# Nanobody mutations at the interface with Dyadobacter FliJ

The target is the flagellar FliJ protein from Dyadobacter.

Target sequence: MSNIHLYRQEYIRLLWVHTQQVSSLSAKVTEQRRALKLQQKRRIQSSGMLLGLVKKAFLKFTYISKLRELNQAFELDQAKLISMQQEELRKLKSSWESKYALIGGPLFQAS

Starting nanobody, numbered sequentially: DVQLVESGGGLVQPGGSLRLSCAASESIPSNTLMAWYRQGPGEQRELVAVILEDGLTEYADSVKGRFTISRDNAKNMVYLLMSNLRPEDTAVYYCNRDPWGPWGQGTQVTVSS

Here is the predicted structure of the unmutated complex.
Amino acid sequence: MSNIHLYRQEYIRLLWVHTQQVSSLSAKVTEQRRALKLQQKRRIQSSGMLLGLVKKAFLKFTYISKLRELNQAFELDQAKLISMQQEELRKLKSSWESKYALIGGPLFQAS
Amino acid sequence: DVQLVESGGGLVQPGGSLRLSCAASESIPSNTLMAWYRQGPGEQRELVAVILEDGLTEYADSVKGRFTISRDNAKNMVYLLMSNLRPEDTAVYYCNRDPWGPWGQGTQVTVSS
């Protein structure tokens, strides 16, 4: 079996793991946004029909602030994940290049 | 950018088969991984199968041996042949090349007696 085929099998398995990690992070933030919106709905409902303009503005401001904080945390988590995934891909390529240098064969021969 | 449209879903009995299609609006870039995902009721979207441009594939353990992903690069198509369907395969199925999105509307597959 050629070295390029073995490498490509490990590559697609790593991409599988990376794809699942992205899907999980995306689902987490979607649920967090949904939960925050639901909490805001309940805070407005519990305030009743006599909700004044100042209190409406306060509830809206605090919701927007919480949403901004959540989105900033997500952006940081996304950046960390992308950086980690790029490093894992680099390590995979480097590992195979090192392995085949030790055996005396090039890793990426044109087929 | 490239738009992906899923089709081929429907209602099928357990043990039945369906072939899902994913049509791309323009050529899919070379060395691009294409994937099928599914999302069941109340569940997170999960990866089902992936395929590289050269035809190399990988599958979720739950569908291995029953589902086959394939692609026709000349027609800008990706397919998912689903055989021996079970009620737990009921989901909206999505094709995508970028797991960060955007996502299409998907195609509903319902496996029920």

All structures and outcomes here are model-based predictions, and none has been tested experimentally.

## CDR1 and CDR2

Candidate 1 carries N31A+L33I, and its predicted binding parallels that of the starting design. Binder position 31 has no stable contact as either Asn or Ala, and Ile33 lies against target Leu15 as Leu33 did. Although binder Leu56 loses contact with target Ile12, the similar hydrophobic side chain at 33 appears to preserve the fit. Neither mutation is kept.

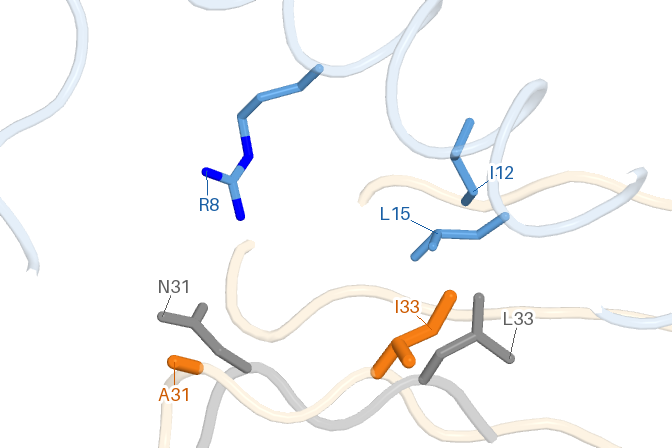
N31A+L33I near target Arg8, Ile12 and Leu15, with old side chains gray, new ones orange and target residues blue. The close-ups each come from a single predicted structure, whose polar contacts are dashed; the discussion ignores those that don't recur across predictions.

In candidate 2, V50W+L52W+D54M is predicted to be unfavorable to binding. The model finds no reliable placement for this variant. Beforehand, binder Val50 and Leu52 cover target Ile12, and binder Asp54 forms a salt bridge with target Arg8. The tryptophans may crowd this surface, and methionine cannot supply the charge. The starting design stays.

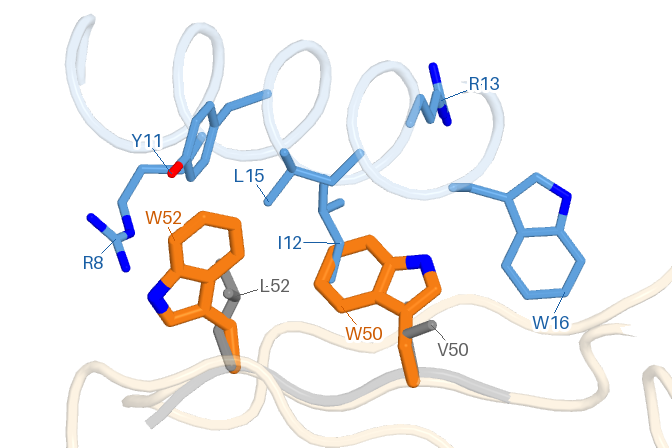
V50W and L52W, overlaid on the earlier pose, beside target Arg8, Ile12, Leu15 and Trp16.

Candidate 3, V50F+E58K, is expected to bind more strongly than the starting design. Binder Val50 and Glu58 touched only target Ile12. Phe50 now also reaches target Leu15 and Trp16, and Lys58 reaches Trp16, where its long aliphatic stem suits the aromatic ring. Broader coverage of this hydrophobic patch may explain the gain, though neither mutation is isolated. Both are carried forward.

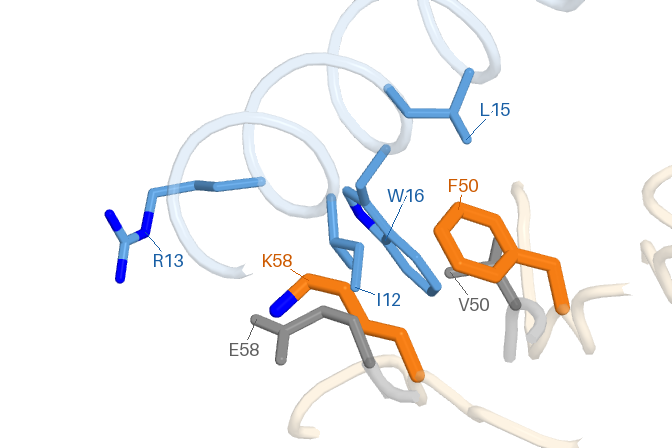
V50F+E58K with target Ile12, Arg13, Leu15 and Trp16.

## CDR3 and its interplay with CDR2

With D98N+P99G, candidate 4 surpasses the best design so far in predicted binding. Binder Asp98 had no lasting contact, whereas Asn98 grazes target Thr19 and Val22. Binder Pro99 rested on target Val22, and Gly99 lightly touches Val22, Ser23 and Ser26. Binder Leu52 also takes over from Leu33 against target Leu15. Removing a charge and a rigid ring may help the loop settle against the helix. Both mutations are kept.

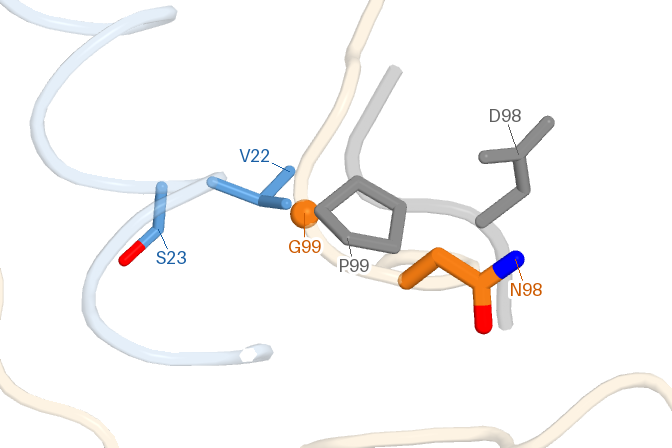
D98N+P99G beside target Val22 and Ser23.

For candidate 5, the modeled complex suggests that W100Q+G101E leaves binding about the same. Binder Trp100 covered target Val22, Leu25, Phe74, Gln78, Leu81 and Ile82, with a backbone hydrogen bond to Ser26, while Gln100 only brushes Val22. In exchange, binder Glu101 forms a salt bridge with target Arg33 and lies against Phe74, where Gly101 merely skimmed Ser26. Loss and gain seem to cancel, and the pair is not adopted.

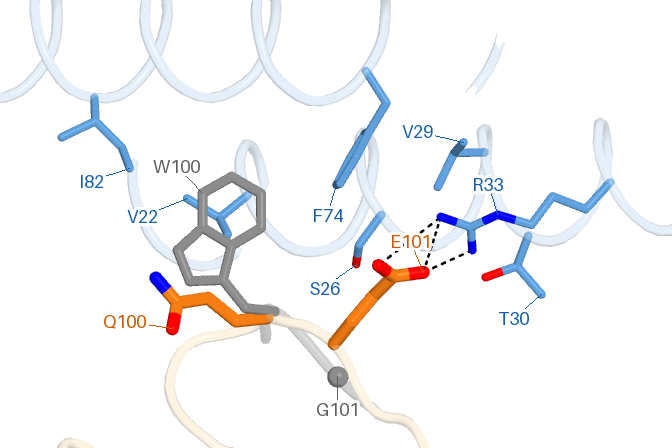
W100Q+G101E among target Val22, Ser26, Arg33, Phe74 and Ile82.

Candidate 6, F50V+W100Q+G101E, outperforms the best design so far in predicted binding. Binder Glu101 again pairs with target Arg33, and Gln100 makes only light contact. Binder Val50 keeps target Ile12 and Trp16 but gives up Leu15. Binder Leu33 now meets target Leu15 and Thr19, and framework Tyr37 hydrogen-bonds to the Thr19 backbone.

Only F50V separates this variant from candidate 5, so valine is favored over phenylalanine alongside this CDR3, perhaps because it lets neighboring residues seat better. All three mutations are carried forward.

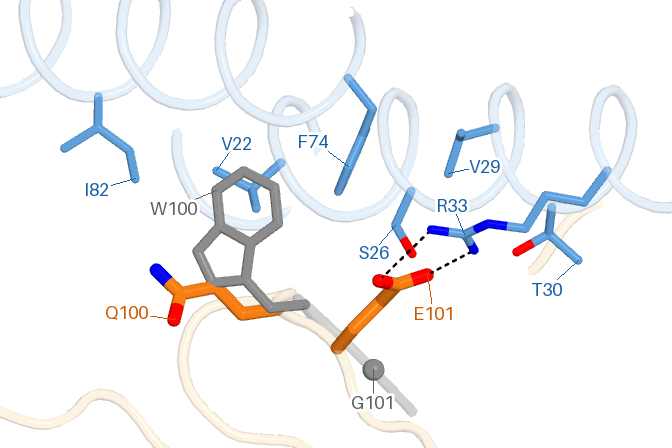
W100Q+G101E with target Val22, Val29, Thr30, Arg33 and Phe74.

## Contacts along the helix from target Arg8 to Arg33

In candidate 7, L33G+K58G appears highly unfavorable to predicted binding. No dependable pose emerges. Binder Leu33 covered target Leu15 and Thr19, and binder Lys58 lay across target Ile12, Arg13 and Trp16. Glycine removes both side chains, probably leaving gaps over the hydrophobic patch. Candidate 6 remains the best design so far.

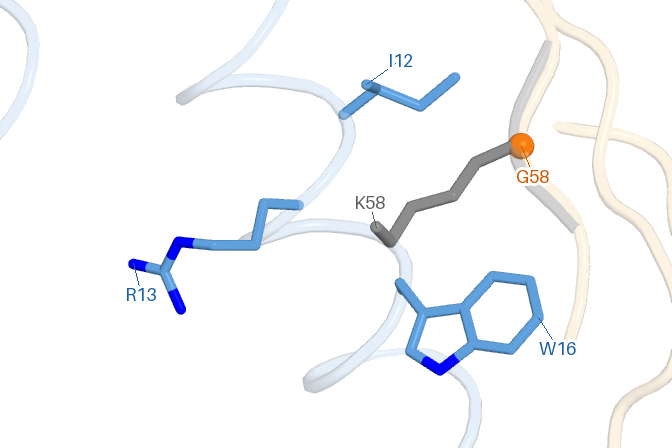
K58G, overlaid on the earlier pose, near target Ile12, Arg13 and Trp16.

Candidate 8, L56H+G99L+E101Y, is expected to bind far less strongly than the best design so far. The nanobody adopts a different pose, in which its His56 retains target Arg8 but loses Ile12. Binder Gly99 had made backbone hydrogen bonds with target Thr19 and Ser23, whereas Leu99 sits against Leu15 and His18. Binder Tyr101 meets target Ile82 and gives up the Arg33 salt bridge. The new packing seems a poor substitute for those polar anchors, and the variant is dropped.

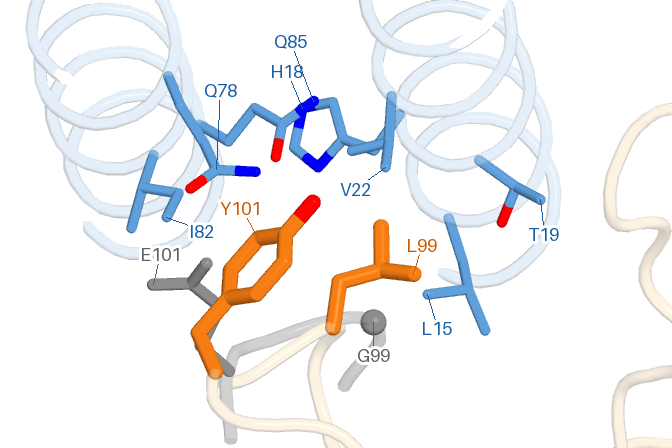
G99L and E101Y near target Leu15, His18 and Ile82, with the old binder overlaid on the new pose.

With Y59R+G99L, candidate 9 trails the best design so far by a wide margin in predicted binding. Its position on the target is uncertain. Binder Tyr59 only grazed target Trp16, so the likelier cause is binder Leu99, which adds a side chain where the backbone approached target Thr19 and Ser23. Arg59 could also contribute, and neither is kept.

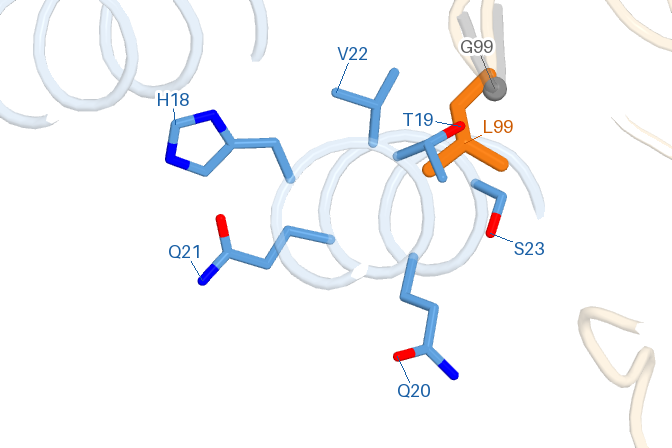
G99L, overlaid on the earlier pose, beside target Thr19, Val22 and Ser23.

For candidate 10, modeling suggests that L56R+N98G+E101G greatly loosens binding. No convincing complex forms. Binder Arg56 replaces a leucine that lay against target Arg8 and Ile12, bringing like charges together. Binder Gly101 cannot pair with target Arg33, and Gly98 may make the loop too flexible to hold the backbone hydrogen bond from Asn98 to target Thr19. These effects cannot be separated, and all three mutations are discarded.

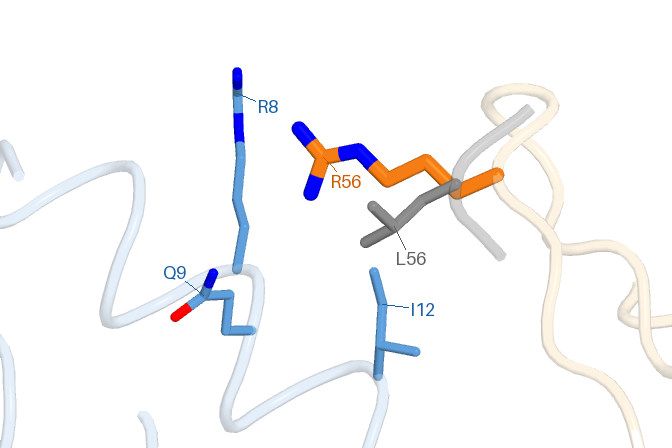
L56R near target Arg8, Gln9 and Ile12.

Candidate 11, L52V+K58I, underperforms the best design so far in predicted binding. Binder Leu52 spanned target Tyr11, Ile12 and Leu15, but the shorter Val52 reaches only Ile12. Binder Ile58 keeps the same partners as Lys58. The salt bridge between binder Asp54 and target Arg8 also disappears, as does a hydrogen bond from binder Tyr37 to target Thr19. Reduced reach at 52 is a plausible cause, and the pair is not kept.

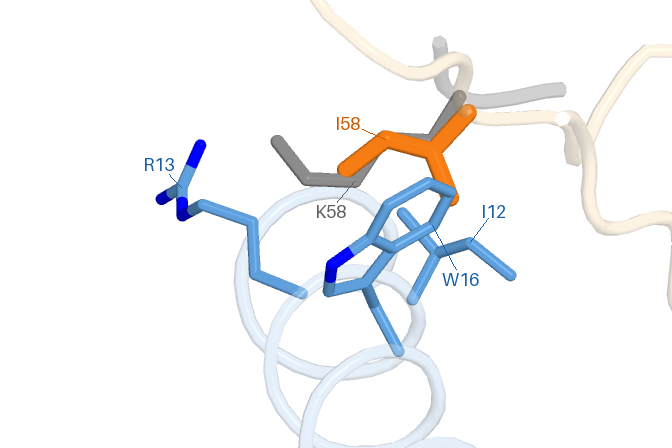
K58I against target Ile12, Arg13 and Trp16.

In candidate 12, N98D+G99P is computed to be strongly unfavorable to binding. This return to the starting residues yields no reliable pose. Binder Asn98 and Gly99 both made backbone hydrogen bonds to target Thr19. Proline lacks an amide hydrogen and restricts the loop, while aspartate adds a charge. The starting design accommodated both, so their cost may depend on the other mutations now present. Asn98 and Gly99 stay.

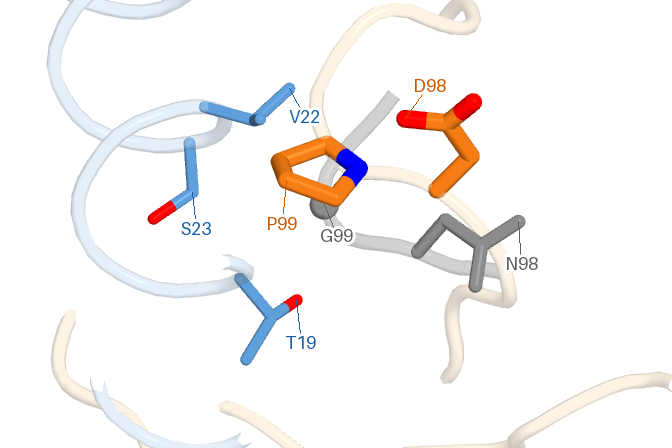
N98D+G99P, overlaid on the earlier pose, beside target Thr19, Val22 and Ser23.

Candidate 13, L33I+G99N, is expected to bind much more weakly than the best design so far. The model cannot place it with confidence. Isoleucine at binder position 33 was tolerated in candidate 1, which points toward binder Asn99 disturbing the backbone bonds to target Thr19 and Ser23. However, binder Leu33 now touches Thr19 as well as Leu15, so it may have become harder to replace. Neither mutation is retained.

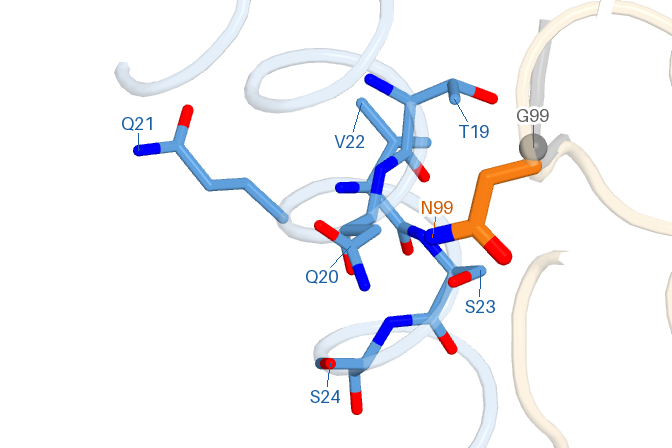
G99N, overlaid on the earlier pose, near target Thr19, Gln20, Val22 and Ser23.

With L33D+L56K+Y59Q, candidate 14 falls far behind the best design so far in predicted binding. Its pose is unresolved. Binder Asp33 puts a charge where leucine covered target Leu15 and Thr19, and binder Lys56 puts a positive charge by target Arg8 and Ile12. Both look more disruptive than replacing binder Tyr59, with its marginal contact to target Trp16. The variant is set aside.

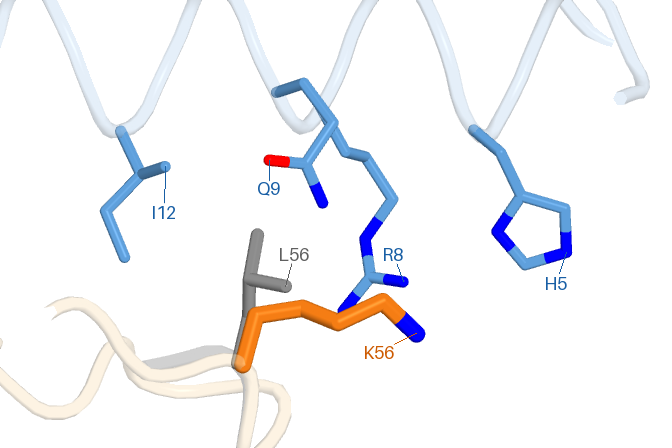
L56K, overlaid on the earlier pose, near target His5, Arg8, Gln9 and Ile12.

For candidate 15, the model suggests that K58E+N98D sharply weakens binding. These restored starting residues give no trustworthy pose. Binder Glu58 is shorter than the lysine that spanned target Ile12, Arg13 and Trp16, and binder Asp98 introduces a charge by target Thr19. Glutamate might be expected to attract target Arg13, but no net benefit appears. Lys58 and Asn98 stay.

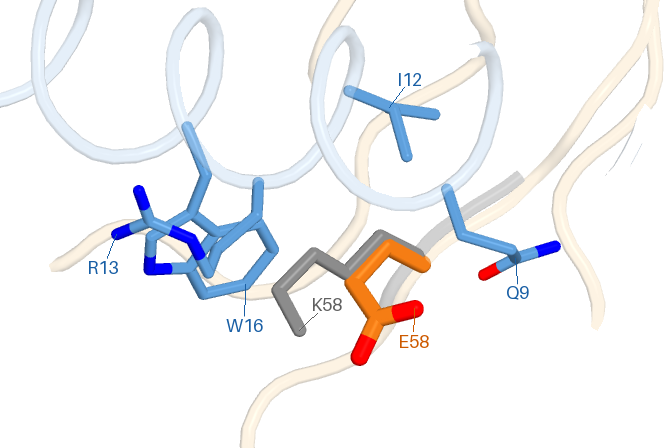
K58E, overlaid on the earlier pose, near target Ile12, Arg13 and Trp16.

Candidate 16, V50A+L56D, shows weaker predicted binding than the best design so far. Binder Ala50 keeps target Trp16 but no longer reaches Ile12. Binder Asp56 only skims target Arg8 and Ile12, where leucine fitted closely, and forms no salt bridge. Hydrogen bonds from binder Tyr37 and Asn98 to target Thr19 are also lost. Thinner hydrophobic coverage probably loosens the fit, and neither mutation is kept.

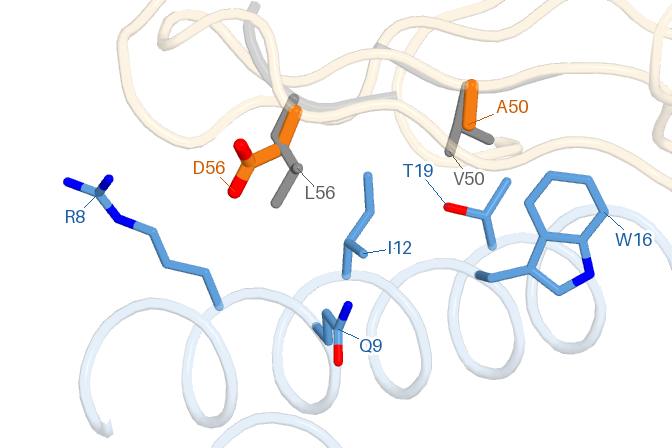
V50A+L56D with target Arg8, Ile12, Trp16 and Thr19.

In candidate 17, D54R+Y59F+G99F appears unfavorable to predicted binding. Binder Arg54 loses the salt bridge to target Arg8, although binder Glu53 takes it up. Binder Phe59 grazes target Trp16 as tyrosine did. Binder Phe99 rests on target Thr19 and Val22, replacing the backbone hydrogen bonds of Gly99, and binder Tyr37 loses its bonds to Thr19. A large side chain can therefore fit at 99, but apparently at the expense of this polar network. The variant is not adopted.

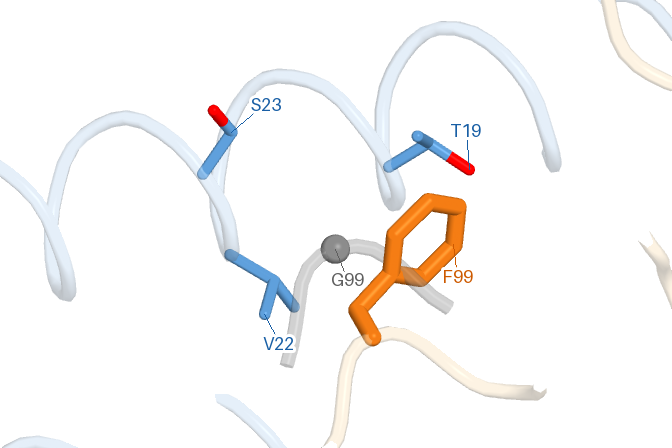
G99F beside target Thr19, Val22 and Ser23.

## The resulting interface

Candidate 6 is the best design overall, differing from the start by E58K+D98N+P99G+W100Q+G101E. Its predicted binding is far better than that of the starting design, and its modeled interface is moderately confident.

Final sequence: DVQLVESGGGLVQPGGSLRLSCAASESIPSNTLMAWYRQGPGEQRELVAVILEDGLTKYADSVKGRFTISRDNAKNMVYLLMSNLRPEDTAVYYCNRNGQEPWGQGTQVTVSS

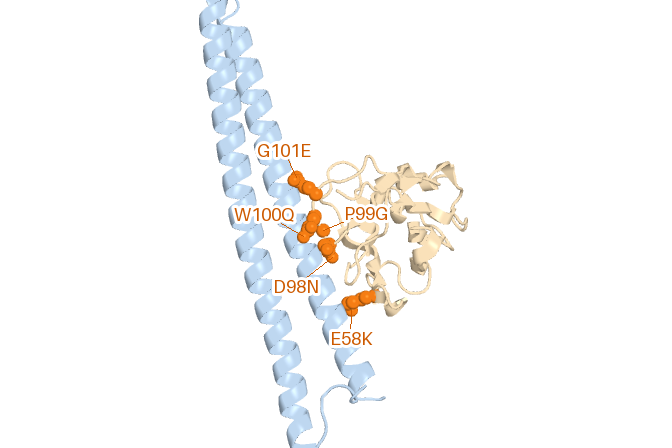
The final complex, with the target pale blue, the binder pale orange and side chains that differ from the start as orange spheres.

The predictions favor medium-sized aliphatic side chains over the target's Ile12, Leu15 and Trp16 patch. Binder Leu33, Val50, Leu52 and Leu56 supply these, supported by the long side chain of Lys58 and by framework Leu47 and Ala60.

Around target Thr19 and Ser23, they favor neutral Asn98 and flexible Gly99 in the binder, whose backbone hydrogen bonds lie alongside the bonds from framework Tyr37. Acidic binder residues at 54 and 101 meet target Arg8 and Arg33 at either end of the site. With Glu101 and Val50 in place, binder position 100 does not need a large aromatic residue.

Most mutations were assessed in combination, so individual effects remain inferences. Within that limit, the predictions argue against replacing binder Gly99, restoring Asp98, removing either salt bridge, placing charges at 33 or 56, and either shrinking the aliphatic side chains or crowding them with tryptophans.